The starting design was a 68-residue minibinder that sat against the eukaryotic tubulin beta chain, using mainly one helix and one strand.

Target sequence: MREIVHIQAGQCGNQIGAKFWEVISDEHGIDPTGSYHGDSDLQLERINVYYNEATGNKYVPRAILVDLEPGTMDSVRSGPFGQIFRPDNFVFGQSGAGNNWAKGHYTEGAELVDSVLDVVRKESESCDCLQGFQLTHSLGGGTGSGMGTLLISKIREEYPDRIMNTFSVMPSPKVSDTVVEPYNATLSVHQLVENTDETYCIDNEALYDICFRTLKLTTPTYGDLNHLVSATMSGVTTSEKGSWQRNLEYN

Starting binder sequence: RRRRRLLFAFRFRWGDERTSRAEIVRRALRAIEEGREEARRERRRRGDDDVVVIVVITKRGVEIHIFA

Modelled complex:
């Protein structure tokens, strides 16, 4: 099997991650309790890429939810699929990082990072053949940007031969404090260039459109996070329908 | 219901023998900004908010994909 360990970090990363799990659970026929109620054997064929099978025919996301403050975690728990996640996989601090990349990467995040890596290790050890990791986070914040890239660096040290991909939200010049976000994004891109195999940088508004219109309204069934990207690019990286589309014109 | 079509694809490789990491980062950041700007121009041309930009940073280079 080719299991993926999913990590979502910070407010934006957890909001995107929660939406990802809503979409992929619907595609796999998994309800908010983790029970399968779909109508096609294809929905179960690759279920173990993203889910652990538990007792009682329950499917539990292989997801680790990370923040330096509890508020986003509380919002995810109270959300539509909040009960599907393994309770032990919520890893959070109390101090916050604000919009400070250095607090996420060097101080507050560094104090929590070993707790996150313990959960990553537990999930990785339960895999038959771990393919790699994916992270949802923002480039412009403190936790998702600073601690998210710290996690990537630490995971690469421990699993250098596994795939590391990210879905990274571009900073919005009109939505938040623009003074610090360009600096945070620059620092994060330095880490991502060095430590990832692929980084998908996505506009925040476009991400909503992709999740809402493409994945929920399309007729083809999709089984993993690559469908989010593939549907908008007309390409597929690891979906059941095929491999990467290489028909894009490159000159 | 509607499938987005690829409008533009632009690719830049940094597999040059002497491309520094600082230059790679600078080019990646420029690609992010250029992709955002091109999407903004295309939204104005079409009068349509249904334009999506994805910038993919890989070990071999950067790709800018714009869909509508």
């Amino acid at each position: 099997m080719r299991e993926i360990v999913h990590i979502q970090a910070g407010q934006c990363g957890n909001q995107i991650g929660a939406k990802f799990w809503e979409v992929i659970s619907d595609e796999h026929g998994i309800d908010p309790t983790g029970s399968y109620h779909g109508d096609s054997d294809l929905q179960l064929e690759r279920i173990n890429v993203y889910y652990n099978e538990a007792t009682g025919n329950k499917y539990v996301p292989r997801a680790i939810l990370v923040d330096l403050e509890p508020g986003t975690m509380d919002s995810v728990r109270s959300g539509p699929f909040g009960q599907i996640f393994r309770p032990d996989n919520f890893v959070f601090g109390q101090s916050g990082a604000g919009n400070n990349w250095a607090k996420g990467h060097y101080t507050e995040g560094a104090e929590l990072v070993d707790s996150v890596l313990d959960v990553v290790r537990k999930e990785s050890e339960s895999c038959d053949c771990l393919q790699g990791f994916q992270l949802t986070h923002s480039l412009g914040g403190g936790t998702g940007s600073g601690m998210g890239t710290l996690l990537i660096s630490k995971i690469r040290e421990e699993y250098p031969d596994r795939i590391m991909n990210t879905f990274s939200v571009m900073p919005s010049p009109k939505v938040s404090d623009t003074v610090v976000e360009p600096y945070n994004a620059t620092l994060s891109v330095h880490q991502l260039v060095e430590n990832t195999d692929e980084t998908y940088c996505i506009d925040n508004e476009a991400l909503y459109d992709i999740c809402f219109r493409t994945l929920k309204l399309t007729t083809p069934t999709y089984g993993d996070l690559n469908h989010l990207v593939s549907a908008t690019m007309s390409g597929v990286t690891t979906s059941e329908k095929g491999s990467w589309q290489r028909n894009l014109e490159y000159n | 219901r509607r499938r987005r079509r690829l409008l533009f694809a632009f690719r830049f490789r940094w597999g040059d023998e002497r491309t520094s990491r600082a230059e790679i980062v600078r080019r990646a950041l420029r690609a992010i900004e250029e992709g955002r700007e091109e999407a903004r121009r295309e939204r104005r041309r079409r009068g349509d908010d249904d334009v999506v930009v994805i910038v993919v940073i890989t070990k071999r280079g950067v790709e800018i994909h714009i869909f509508a």

All structures and binding outcomes described here were predicted computationally, not measured. Residues numbered up to 68 belong to the binder, and those above 100 to the target.

Binder helix 1 laid I24, V25 and L29 across the target helix bearing T186, V189, H190 and V193, while R21 formed a salt bridge with E194. Farther along, I32 rested on M170 and C201, R36 hydrogen-bonded to the backbone of P171, and R43 paired with D203. Binder strand 2 ran alongside a target strand, making backbone hydrogen bonds from V55 to C201 and from I57 to T199. Just beyond it, K59 paired with D197.

Each trial was compared with the parent, the best design up to that point.

## Trial 1: I32M

I32M, in helix 1, was predicted to strengthen binding. Methionine kept isoleucine's contacts with target M170 and C201 and also reached L139, suggesting that a longer, flexible side chain fills this hydrophobic patch better. As the pose shifted, binder F10 met R246 and the R43–D203 salt bridge was lost. This variant became the parent.

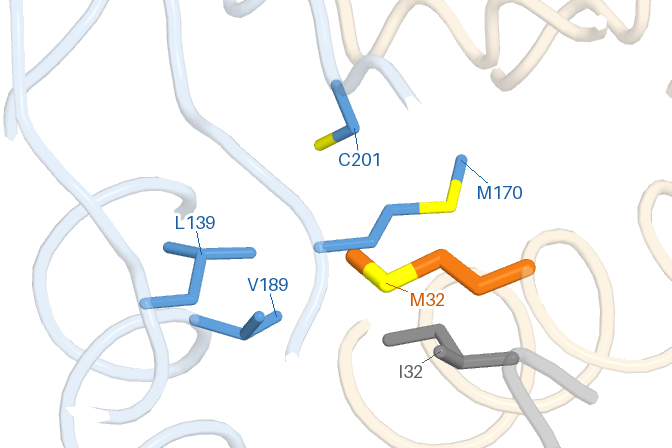
I32M beside target L139, M170, V189 and C201, with the old side chain gray, the new one orange and target residues blue. Here and below, any dashes link polar atoms that lie close in one sampled model; the text goes by what most predictions agree on, which may be fewer bonds.

## Trial 2: E38R and T58I

Combining E38R in helix 1 with T58I in strand 2 was expected to hurt badly. In the parent, E38 had no stable target contact and T58 only grazed the acidic D197 and E198. The variant could not be placed reliably on the target, so neither the charge reversal nor the lost hydroxyl could be singled out.

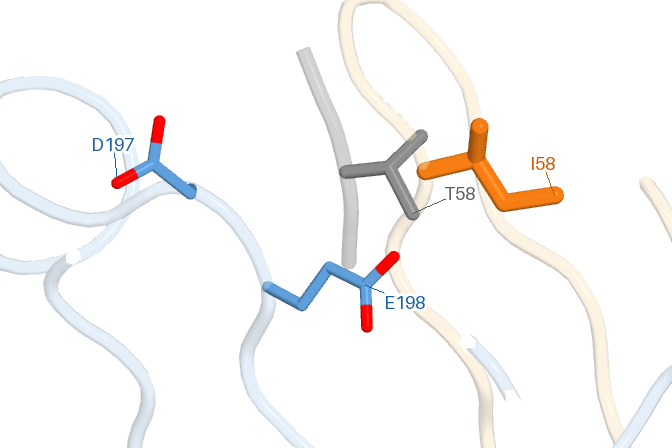
T58I near target D197 and E198, with the variant superimposed on the parent's pose.

## Trial 3: V62I

V62I, in strand 3, left predicted binding essentially unchanged. Valine had brushed target W244, and isoleucine made no lasting contact in the shifted pose. That peripheral contact apparently mattered little, and the parent was kept.

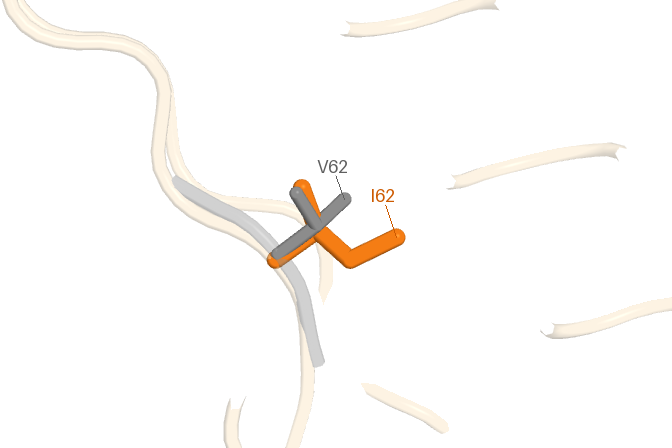
V62I, with the parent superimposed on the new pose and no target residue close enough to draw.

## Trial 4: V25I and E38D

The helix 1 pair V25I and E38D scored far below the parent. V25 had nestled against target V189, H190 and V193, whereas E38 lay outside the interface. Isoleucine might have crowded that site, but with two substitutions and no dependable pose, the cause remained open.

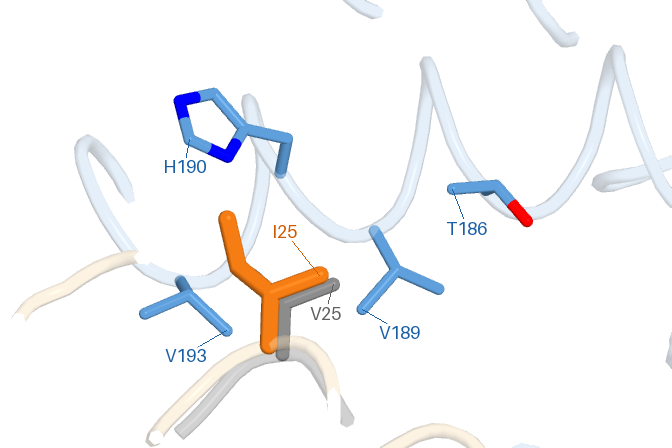
V25I near target T186, V189, H190 and V193, with the variant superimposed on the parent's pose.

## Trial 5: E38D

On its own, E38D had a strongly negative predicted effect. Neither glutamate nor aspartate held a target contact, so the position's own contacts did not explain this. The pose moved, and binder V52 and I54 came away from A206 and I202. Since E38D alone sufficed for a large drop, trial 4 could not be taken as evidence against V25I.

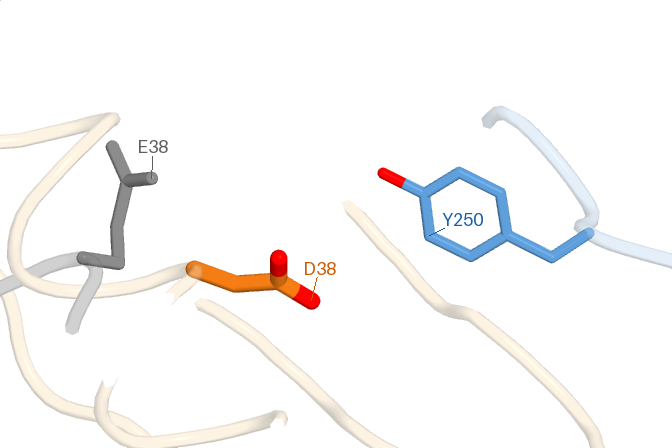
E38D, shown with target Y250.

## Trial 6: V56M

V56M, in strand 2, underperformed in silico. Valine had packed against target Y200 and L225, while methionine retained only Y200. The pose shifted and F10 left R246. Beta-branched valine favors strands, and its compact shape may have fitted here better than a long, flexible chain.

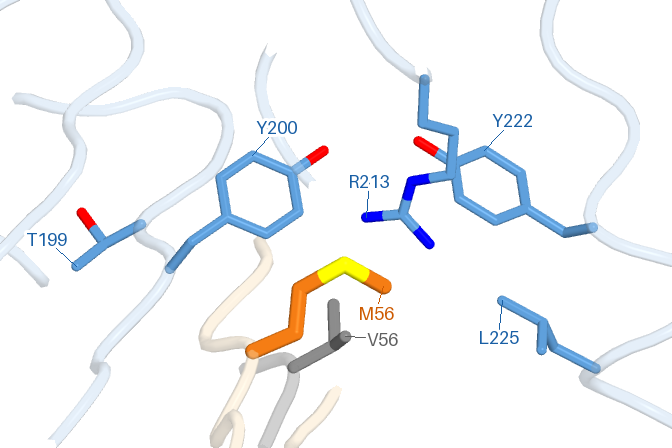
V56M among target T199, Y200, R213, Y222 and L225.

## Trial 7: F8M

With F8M in strand 1, the design scored about level with the parent and was not carried forward. Phenylalanine had leaned on target R246 and L248, whereas methionine just skimmed L248 and Y250 in a shifted pose. The aromatic packing thus seemed dispensable.

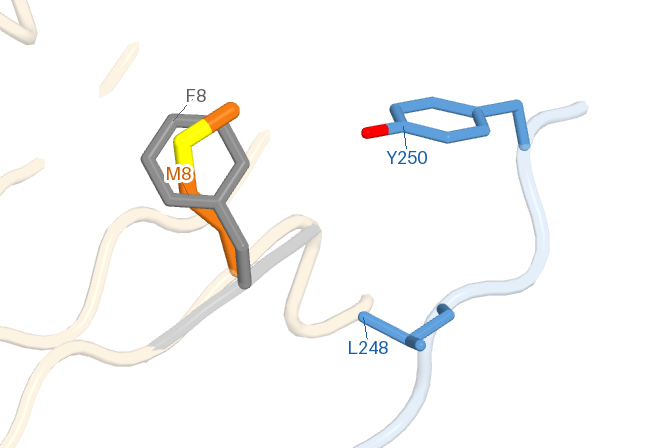
F8M near target L248 and Y250, with the parent superimposed on the new pose.

## Trial 8: L7R and F10Q

Together, the strand 1 substitutions L7R and F10Q outperformed the parent in silico. L7 had lightly touched target E249, and F10 had packed against W244, R246 and L248. Neither polar replacement kept a stable contact, and the shifted pose also lost R36–M170 and V52–A206 packing. The contacts did not account for the gain, and neither substitution could be credited alone. Both joined I32M in the new parent.

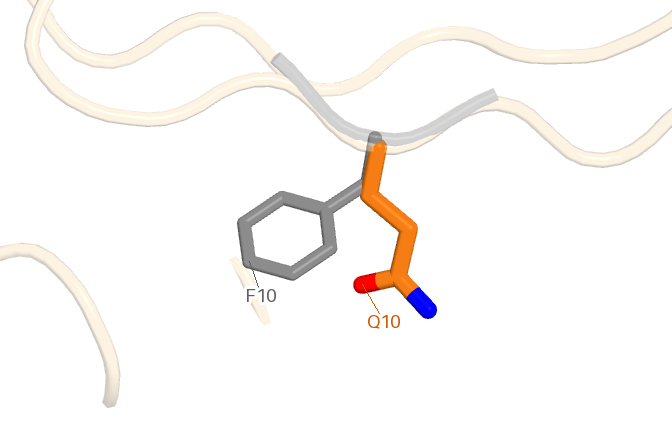
F10Q, with the previous parent superimposed on the new pose and no target residue close enough to draw.

## Trial 9: W14D

The loop substitution W14D was predicted to weaken binding sharply. Neither side chain engaged the target, yet the pose shifted, separating R5 from N251, M32 from L139 and K59 from the backbone of T196. Replacing a large aromatic ring with a small charged group may have disturbed the binder's own structure.

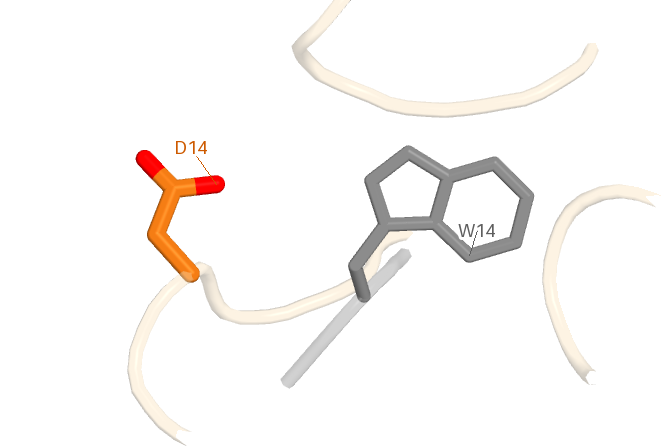
W14D, with the parent superimposed on the new pose and no target residue close enough to draw.

## Trial 10: R11P and R21K

R11P in strand 1, with R21K in helix 1, scored far below the parent. Lysine preserved the salt bridge to target E194 and added packing on H190, while position 11 stayed out of contact. The R5–N251, M32–L139 and V55–M170 contacts disappeared as the pose moved. Proline lacks a backbone NH and could have disrupted the strand, though its effect was not isolated.

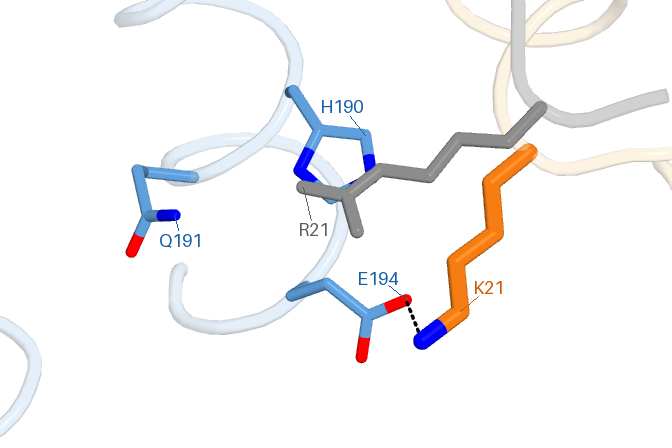
R21K beside target H190, Q191 and E194.

## Trial 11: R27L and V53F

The predicted effect of R27L in helix 1 plus V53F in strand 2 was negative. Position 27 made no steady contact either way. Phenylalanine still packed on target D203 but lost valine's backbone hydrogen bond to it, perhaps because the ring hindered strand pairing. The shifted pose added M32–D203 and V55–C201 packing, but gave up R5–N251, L29–T186 and M32–L139 and brought R40 near the like-charged K174.

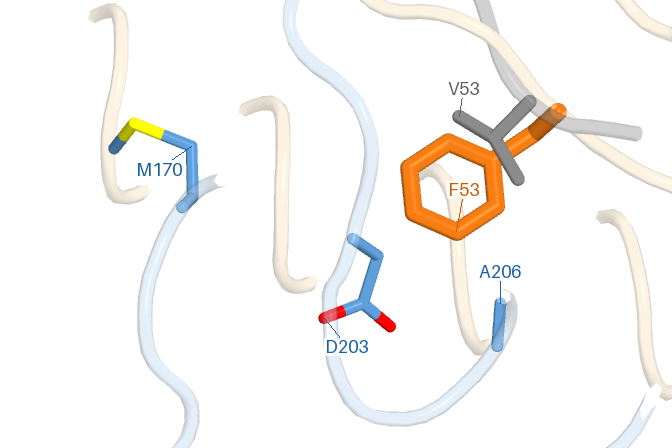
V53F beside target M170, D203 and A206.

## Trial 12: A28L and V55P

A28L in helix 1 and V55P in strand 2 were jointly expected to hurt severely. Alanine had only grazed target V189, while leucine packed on M170, V189 and C201. Proline kept a backbone hydrogen bond with C201 and packed on it, but lost valine's contact with M170. The binder shifted, gaining contacts through R2 and R3 while losing the R21–E194 salt bridge and V25–V189 and R5–N251 packing. Crowding by leucine or strand distortion by proline could each have contributed.

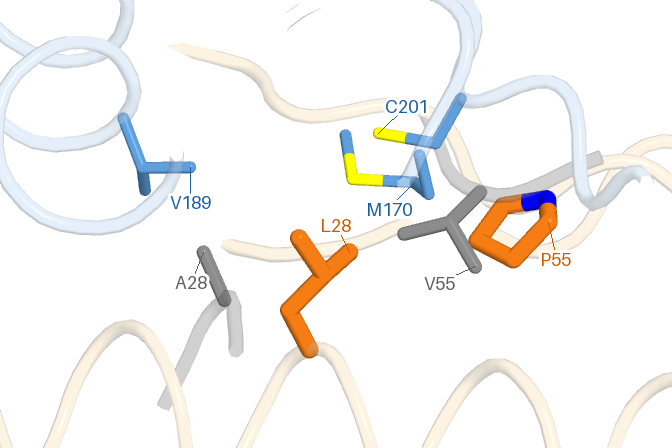
A28L and V55P beside target M170, V189 and C201.

## Trial 13: R5I

In strand 1, R5I was predicted to weaken binding. Arginine had lain against target N251, but isoleucine found no stable partner, although R36 regained M170 in the shifted pose. A long, polar side chain probably suited this polar end of the target chain better.

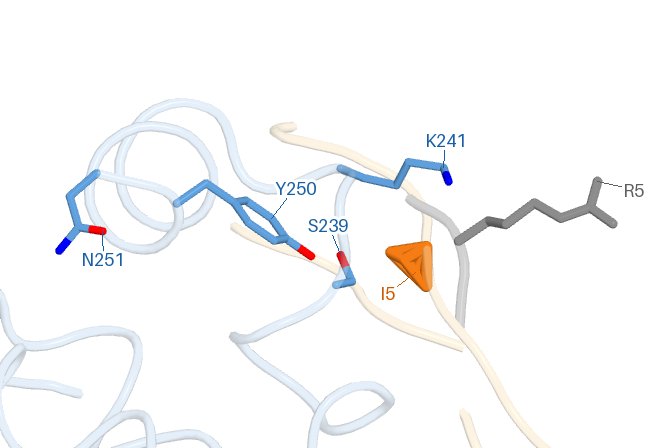
R5I near target S239, K241, Y250 and N251.

## Trial 14: A9V

A9V, also in strand 1, underperformed in silico. Neither alanine nor valine made steady contact with the target. The pose shifted and R5 lost N251, so the added bulk may have acted indirectly on the strand's placement.

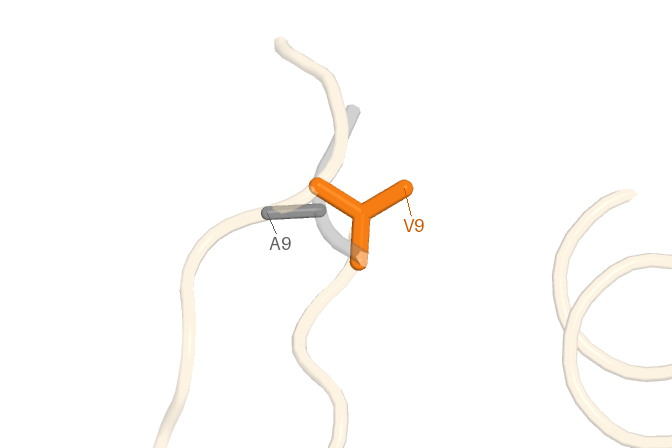
A9V, with no target residue close enough to draw.

## Trial 15: W14D and V53F

Pairing W14D in the loop with V53F in strand 2 scored below the parent. Position 14 remained out of contact. Phenylalanine packed on target D203 and A206, but the backbone hydrogen bond to D203 was again missing. R5–N251, M32–L139 and V55–M170 were lost as the pose shifted. The contacts did not explain why the drop was milder than with W14D alone.

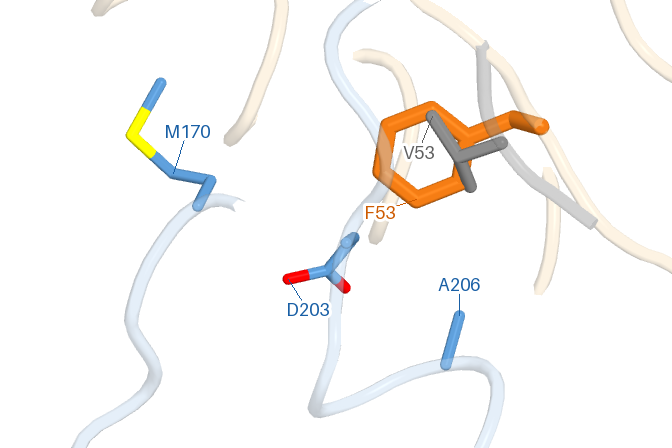
V53F with target M170, D203 and A206.

## Trial 16: M32A and R40L

The helix 1 substitutions M32A and R40L were expected to hurt. Alanine kept none of methionine's packing on target L139, M170 and C201, position 40 had no stable contact before or after, and the binder adopted a different pose. Losing a hydrophobic anchor was the likelier cause, consistent with trial 1, although R40L was not tested separately.

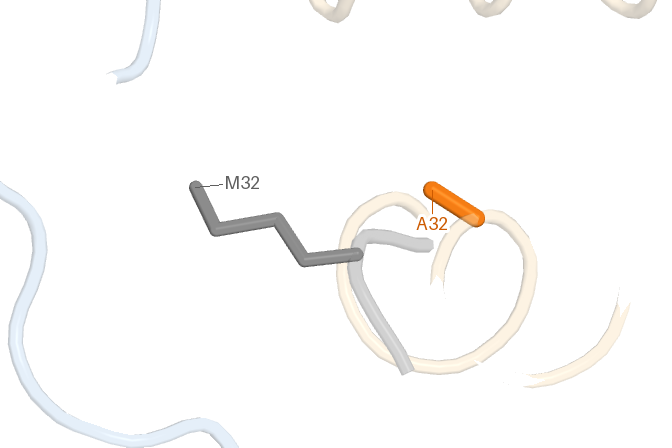
M32A, with the parent superimposed on the new pose and no target residue close enough to draw.

## Trial 17: L29F and R40F

L29F and R40F, both in helix 1, had a large negative predicted effect. Leucine had rested on target T186 and V189, whereas phenylalanine met M170, A185 and V189. Position 40 stayed unengaged. The shifted pose added M32–D203, R36–E205 and V56–E198 packing but lost R5–N251, M32–L139 and the hydrogen bond from R36 to P171. The ring at 29 may have displaced the helix, though R40F could also have contributed.

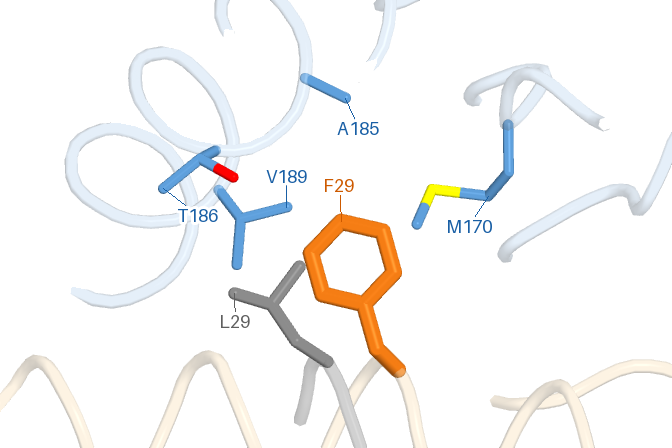
L29F among target M170, A185, T186 and V189.

## The final design and the target's preferences

The best design came from trial 8 and carried L7R, F10Q and I32M. It scored far above the starting design, with a confidently predicted interface.

Final binder sequence: RRRRRLRFAQRFRWGDERTSRAEIVRRALRAMEEGREEARRERRRRGDDDVVVIVVITKRGVEIHIFA

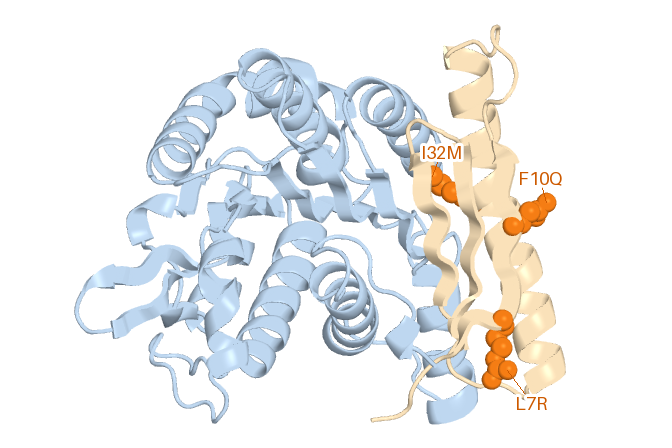
The whole final complex, with the target pale blue, the binder pale orange and side chains that differ from the start as orange spheres.

The predictions favored an aliphatic helix face, with binder I24, V25 and L29 covering target T186, V189, H190 and V193. At position 32 they preferred methionine, long enough to reach L139 as well as M170 and C201. Basic residues flanked this face: R21 paired with E194, and R36 paired with D203 while hydrogen-bonding to the backbone of P171.

Along strand 2, they favored compact, beta-branched residues. Binder V53, V55 and I57 made backbone hydrogen bonds to target D203, C201 and T199, and V56 packed on Y200. At the edges, K59 hydrogen-bonded to the backbone of T196, and R3 and R5 lay against N251, with arginine preferred over isoleucine at 5. Positions 7 and 10 did better as a polar pair, without needing target contacts.

The predictions argued against V56M and, less certainly because these came with other substitutions, against proline in the strands, greater bulk at 28, 29 or 53, and alanine at 32. They also favored retaining A9, W14 and E38, where single substitutions weakened predicted binding even though none of the three made steady contact with the target.